Target, a TLDc domain-containing protein from Paramecium: MIFQSQNGYIFGAYSPCQWQQNLRNYVQDDTLSSFLFSQTQDQIYPLIQDRKQYAIYCNSGYGPTFGGGHDLHINANFKDGHQSLGHTYENKSSNLFGQDKPNISECEIFELKFI

Starting minibinder: LRDVTVLSVRRAPDDPNIVEVTYEYRGRRVRMFLRAITPDRTRYEYIRSVDAPDVPESATRSAIIKARLIALAGGPPNEDVEVRPL

Computed backbone of the complex, before any changes:
Amino acid sequence: MIFQSQNGYIFGAYSPCQWQQNLRNYVQDDTLSSFLFSQTQDQIYPLIQDRKQYAIYCNSGYGPTFGGGHDLHINANFKDGHQSLGHTYENKSSNLFGQDKPNISECEIFELKFI
Amino acid sequence: LRDVTVLSVRRAPDDPNIVEVTYEYRGRRVRMFLRAITPDRTRYEYIRSVDAPDVPESATRSAIIKARLIALAGGPPNEDVEVRPL
């Protein structure tokens, strides 16, 4: 997933976990391959190994949501949300949005197939 | 990010540090080549594109950003990836 805030910051996430709208629970990433990222800050925030059970959160009332904190939350409107890295994804002075709220102007979601 | 859809990221058969990126810009397919510049293959530099006569620099930059993220998802040694839009 890749997002752009209105101030031009580019950020997003990868997870191999499947999104399940009716689950109302977390999905575990046994591959440990999930990460958050900031392209603008050139930073990668990998999944913390002992927190792999919180890789993504699935709820039909939410947009894409990552981590138990939630470390990254996108509202169902795909415009608003918040970040609080450190619980499930490593925090290294993260500033995904470049501002307090994301105010998302662009969003792209795609599925990867490894070959 | 506009008008660029990455279709695949594949390692060059002769050099595992080079990836061939196929993307679409406004209905045209472009082949682009990047080189990994770190041992963990988390950072890439642009080499060249093939058959990209009307592709603006902003589209090339968007393709590089997307291709880097797709390559990161493949992990070391960066598995070959096909992309499916949702």

All structures and binding outcomes here are computed predictions, not measurements.

## Trial 1

I65E and L69T alter the binder's helix, where I65 touches target I10 and Q39, and L69 touches target I2 and F37. The variant underperforms the starting baseline in silico. E65 loses I10, and T69 trades I2 for F35. Polar side chains probably suit this greasy surface poorly.

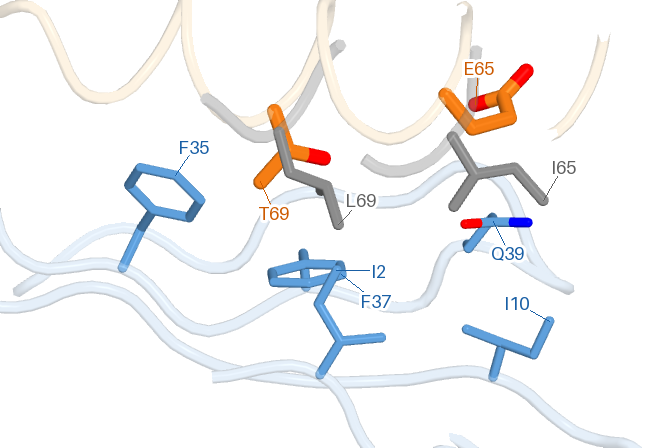
L69T and I65E near target I2, I10, F35, F37 and Q39, with old side chains gray, new ones orange and target residues blue. Only one of the repeated predictions is pictured each time, with dashes for its possible hydrogen bonds; the description keeps to bonds found in a majority of the models.

## Trial 2

E82W and L86Q change the binder's last strand and tail. E82 pairs its backbone with target K113 and touches I115; L86 lies against target I109, F110 and E111. The predicted effect is negative. W82 adds packing with K113, but Q86 makes only a backbone hydrogen bond to I109, suggesting that leucine's nonpolar contacts matter.

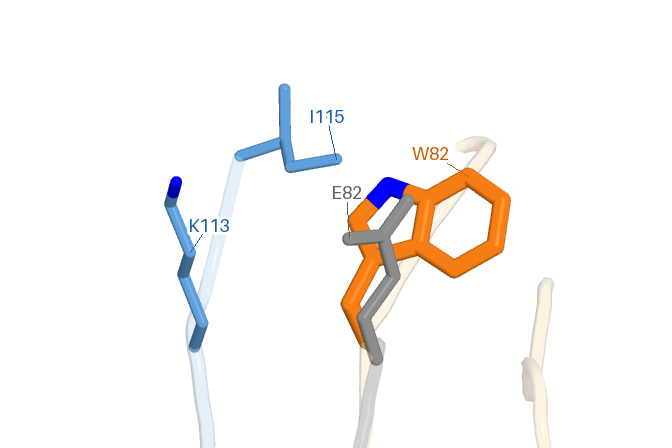
E82W beside target K113 and I115.

## Trial 3

E79W replaces a loop residue grazing target F114, and V81M a strand residue contacting target L112 and F114. The ranking is essentially unchanged. W79 settles against F114 while M81 loses L112, so gain and loss may cancel.

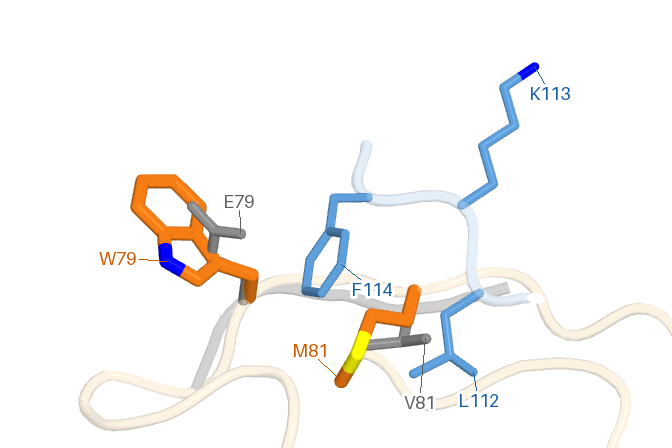
V81M and E79W near target L112, K113 and F114.

## Trial 4

K66N and A73E replace a helix lysine salt-bridged to target E108 and an alanine resting against target Y14. The variant ranks far lower, and its placement on the target is uncertain. Crowding a charge against Y14 could be responsible, as could removing the salt bridge.

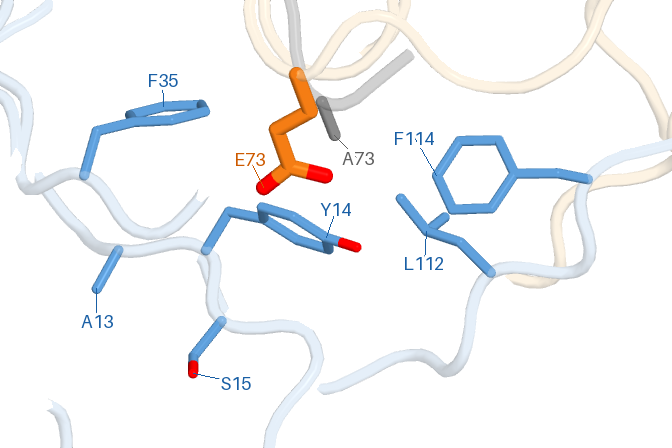
A73E, overlaid on the earlier pose, among target Y14, F35, L112 and F114.

## Trial 5

L69V and L72E replace helix leucines that touch target I2 and F37, and F35 and I44, respectively. A weaker binder is expected. V69 reaches only F37, while E72 keeps leucine's neighbors, probably at the cost of placing a charge among hydrophobic groups.

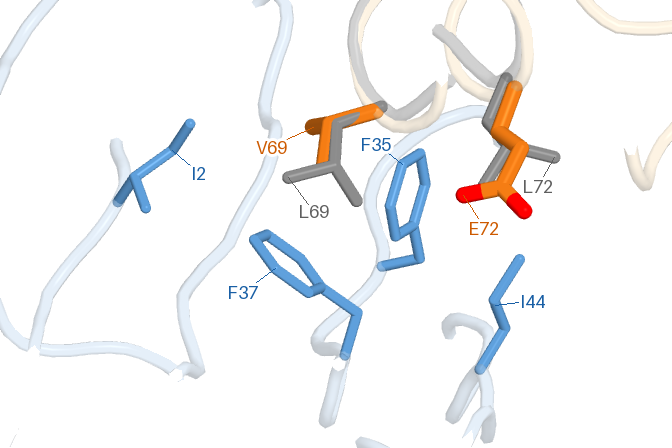
L69V and L72E near target I2, F35, F37 and I44.

## Trial 6

The mutations are R2K, T42N and L69I. Binder R2 grazes target E106, T42 touches target I44, and L69 meets target I2 and F37. Predicted binding holds steady. K2 remains peripheral, N42 loosens from I44, and I69 contacts F35 and F37, apparently an adequate hydrophobic substitute.

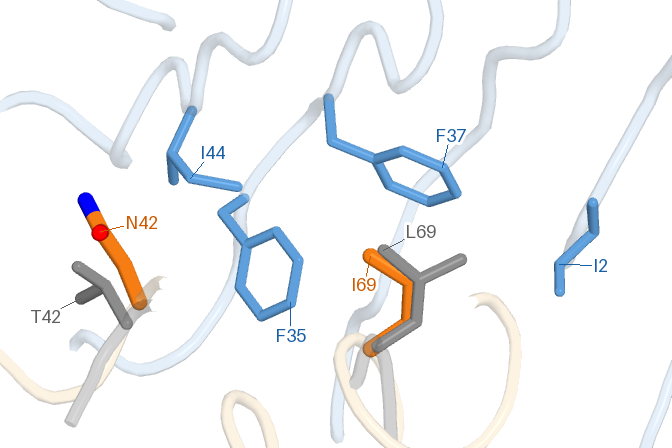
L69I and T42N near target I2, F35, F37 and I44.

## Trial 7

V4S changes a strand residue skimming target E108, and A73S the helix residue against target Y14. The variant ranks about level with the baseline. S4 makes no lasting contact, while S73 keeps Y14, probably because serine is nearly as small as alanine.

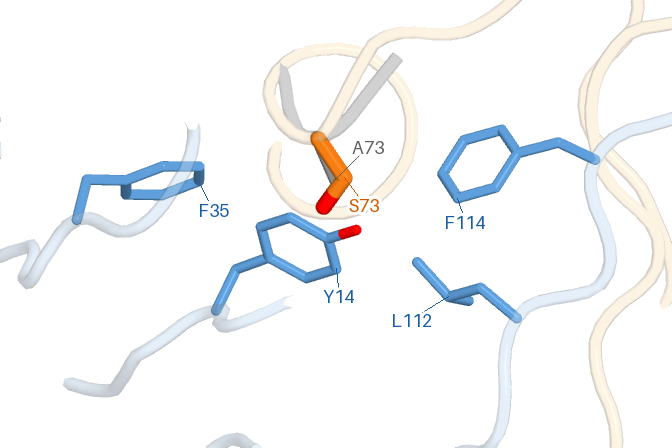
A73S among target Y14, F35, L112 and F114.

## Trial 8

L1K, A73V and L86D come together. Binder L1 brushes target I2, Q4, E106 and E108; A73 touches Y14, and L86 covers I109 through E111. The combination is predicted to impair binding severely, and no reliable pose emerges. Valine may be too bulky beside Y14, though either new terminal charge could contribute.

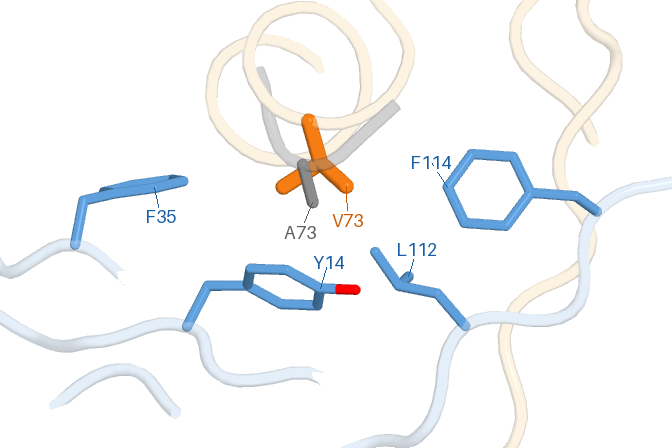
A73V among target Y14, F35, L112 and F114.

## Trial 9

L69F changes the helix residue touching target I2 and F37, and E79D the loop residue grazing target F114. The variant outperforms in silico and becomes the baseline. F69 reaches target M1, I2, A13, Y14, F35, F37 and F110, and D79 contacts F114. The ring filling a hydrophobic pocket is the likely explanation, although the mutations are not separated.

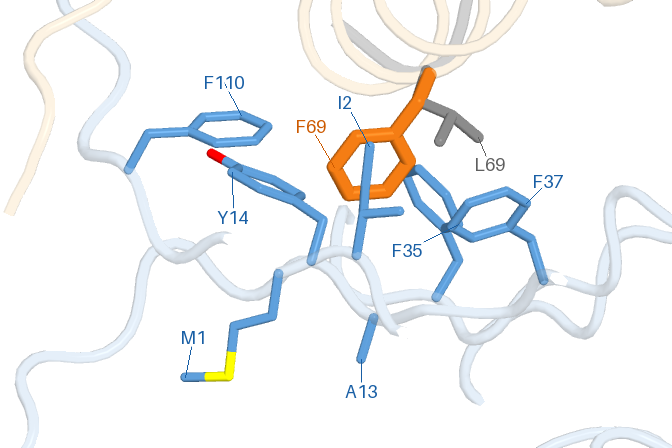
L69F among target M1, I2, A13, Y14, F35, F37 and F110.

## Trial 10

D80N and E82Q neutralize strand residues whose backbones pair with target I115 and K113, respectively; E82 also touches I115. The predicted effect is neutral, so neither is kept. Both hydrogen bonds persist and N80 adds packing with I115. This backbone pairing seems not to need the charges.

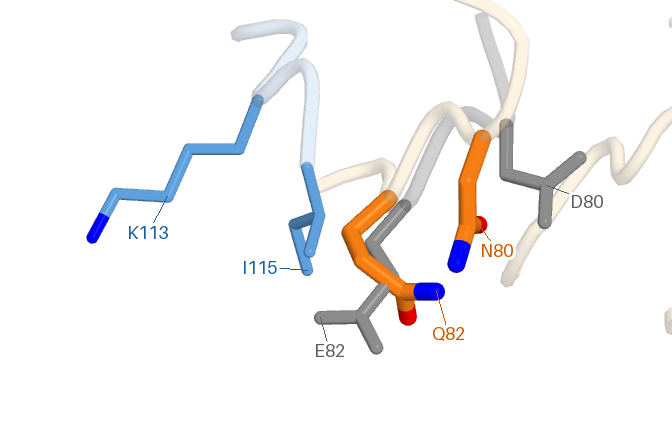
E82Q and D80N beside target K113 and I115.

## Trial 11

R2Q replaces an arginine now salt-bridged to target E106, and F69H the ring in the target's hydrophobic pocket. The variant ranks lower. Q2 disengages, and H69 touches only F37 and Q39. Histidine is probably too polar for the pocket, and the lost salt bridge may also count.

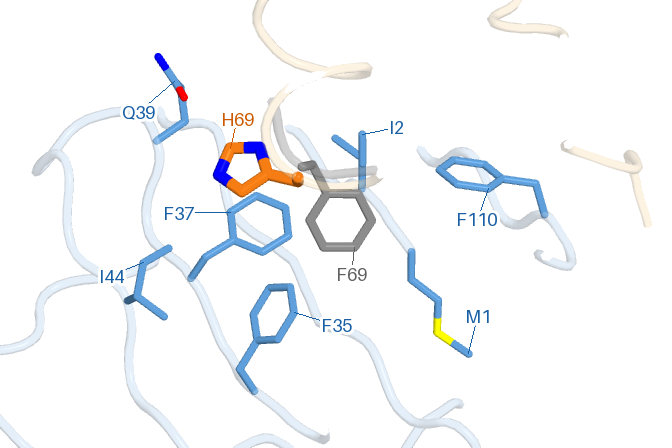
F69H near target M1, I2, F35, F37, Q39 and F110.

## Trial 12

I70R and V81Y alter two binder residues touching target L112; I70 also meets F110, and V81 meets F114. The design is expected to be a much weaker binder, with no dependable placement. A charge or a bulky ring may disrupt the close packing around L112.

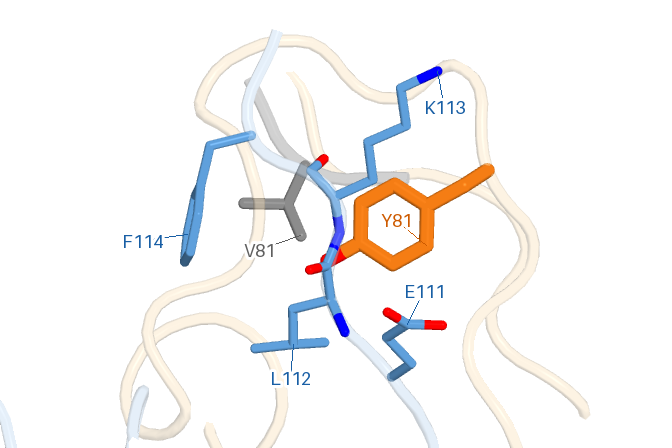
V81Y, overlaid on the earlier pose, beside target E111, L112, K113 and F114.

## Trial 13

K66G and F69Y change the helix, where K66 touches target I2 and salt-bridges E108, and F69 occupies the pocket. This pair underperforms in silico. G66 loses the bridge, while Y69 contacts F37 and I44 and hydrogen-bonds to Q39. The hydroxyl may steer the ring out of the pocket, and glycine may destabilize the helix.

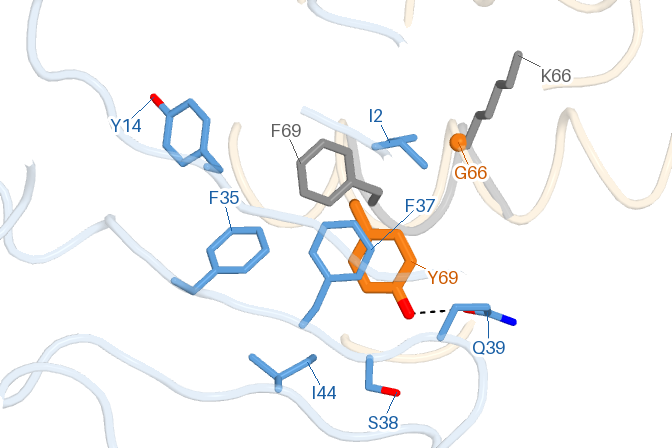
F69Y and K66G near target I2, Y14, F35, F37, Q39 and I44.

## Trial 14

The mutations are L1M, L7Y and D80N. Binder L1 touches target I10, L7 has no persistent target contact, and D80 pairs with target I115. The predicted effect is positive, and all three enter the baseline. Binder M1 reaches target I2 as well as I10, N80 adds packing with I115, and Y7 stays off the interface. Methionine's longer reach may help, since D80N brought no gain alongside E82Q.

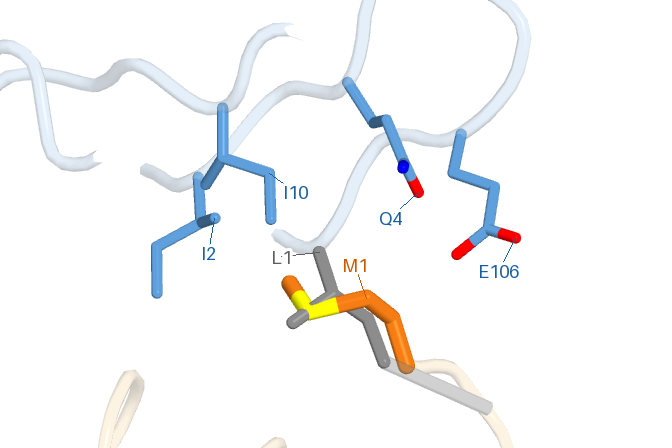
Binder L1M near target I2, Q4, I10 and E106.

## Trial 15

P77S changes a loop residue with no lasting target contact, and E82Q the strand residue meeting target K113 and I115. The variant ranks higher and is carried forward. S77 stays clear of the target and Q82 keeps the same partners, so the contacts do not explain the gain.

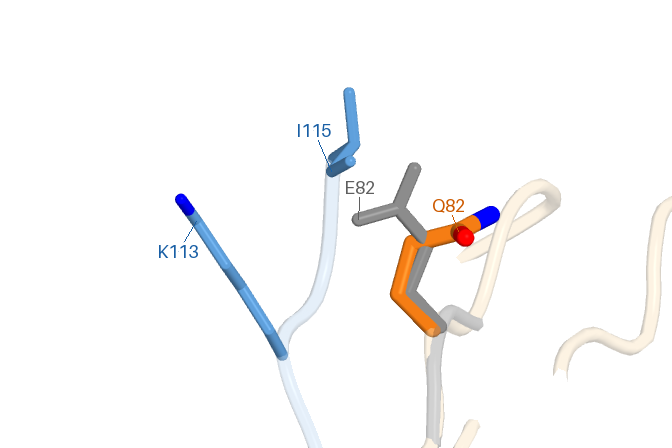
E82Q beside target K113 and I115.

## Trial 16

R68T, Q82D and P85F come together. Binder R68 hydrogen-bonds to target Q39 and salt-bridges D42, Q82 meets K113 and I115, and P85 grazes I109. The predicted effect is strongly negative. T68 and F85 make no stable contact; D82 keeps its partners, but packing and pairing loosen elsewhere along the strand. Losing arginine's polar anchors and introducing aspartate, a poor strand former, could both contribute.

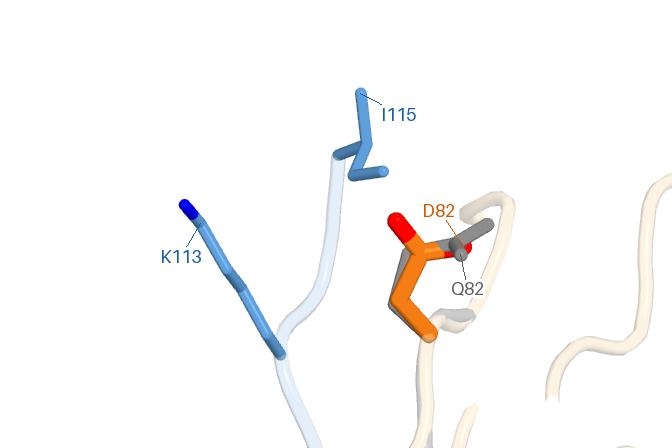
Q82D beside target K113 and I115.

## Trial 17

N80Y and V81H alter neighboring strand residues: N80 pairs with and touches target I115, and V81 contacts target L112 and F114. The variant ranks far lower. Y80 retains its contacts, but H81 loses L112 and Q82 slips off I115. Methionine also lost L112 with little overall effect, so histidine's polar ring or tyrosine's bulk may be the problem.

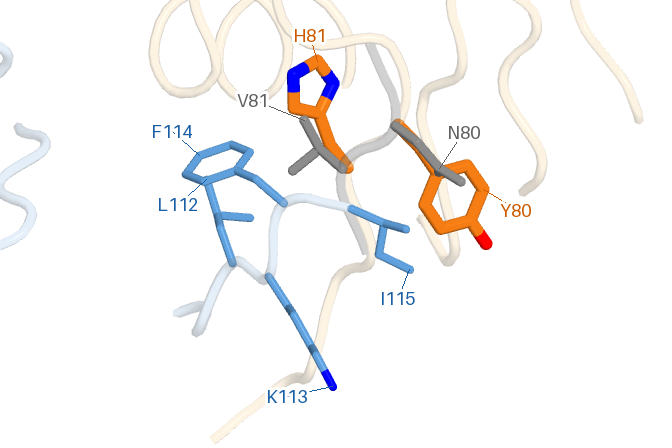
N80Y and V81H beside target L112, K113, F114 and I115.

## Trial 18

M1L, F69L and N80D restore starting residues. Binder M1 touches target I2 and I10, F69 fills the pocket, and N80 pairs with target I115. The reversions are predicted to impair binding. D80 keeps its contacts, but L1 only skims the surface, and L69 loses target M1, A13 and Y14. Reduced hydrophobic packing is the likely cause.

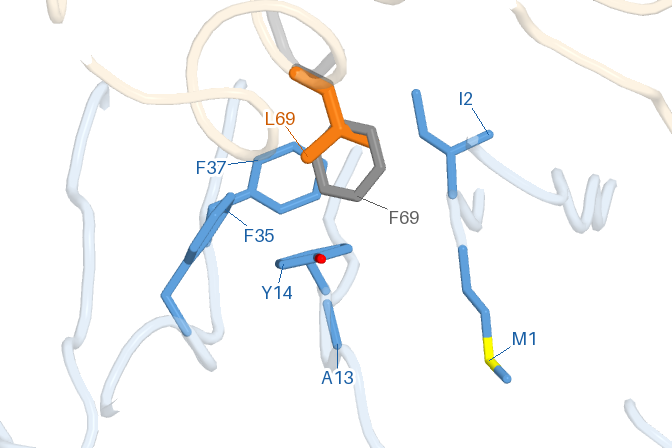
F69L among target M1, I2, A13, Y14, F35 and F37.

## Best design and what the predictions favor

The best design comes from trial 15 and carries L1M, L7Y, L69F, P77S, E79D, D80N and E82Q. It ranks far above the start, with a confidently predicted interface.

Final sequence: MRDVTVYSVRRAPDDPNIVEVTYEYRGRRVRMFLRAITPDRTRYEYIRSVDAPDVPESATRSAIIKARFIALAGGPSNDNVQVRPL

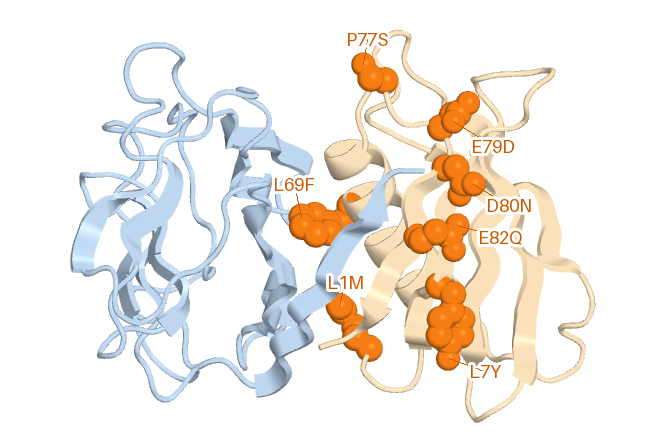
The final complex, with target pale blue, binder pale orange and mutated side chains as orange spheres.

The predictions favor a hydrophobic helix face beside a paired strand. Binder position 69 does best with phenylalanine, reaching target M1, I2, A13, Y14, F35 and F37; variants with histidine, tyrosine or smaller residues there rank below it. Nonpolar I65, I70 and L72 surround it, and position 73 appears to need a small residue such as alanine or serine against target Y14. At the rim, binder K66 pairs with target E108, and R43 and R68 with target D42, while methionine at binder position 1 covers target I2 and I10.

Binder residues 80 to 86 form backbone hydrogen bonds along target I109 to I115. Amides suit positions 80 and 82, while nonpolar V81, V83 and L86 cover target F110, L112 and F114.

Because the mutations came in combinations, individual effects remain inferences. The patterns to avoid are charges at the hydrophobic contacts, bulk at 73, polar rings at 69 or 81, and loss of K66 or R68.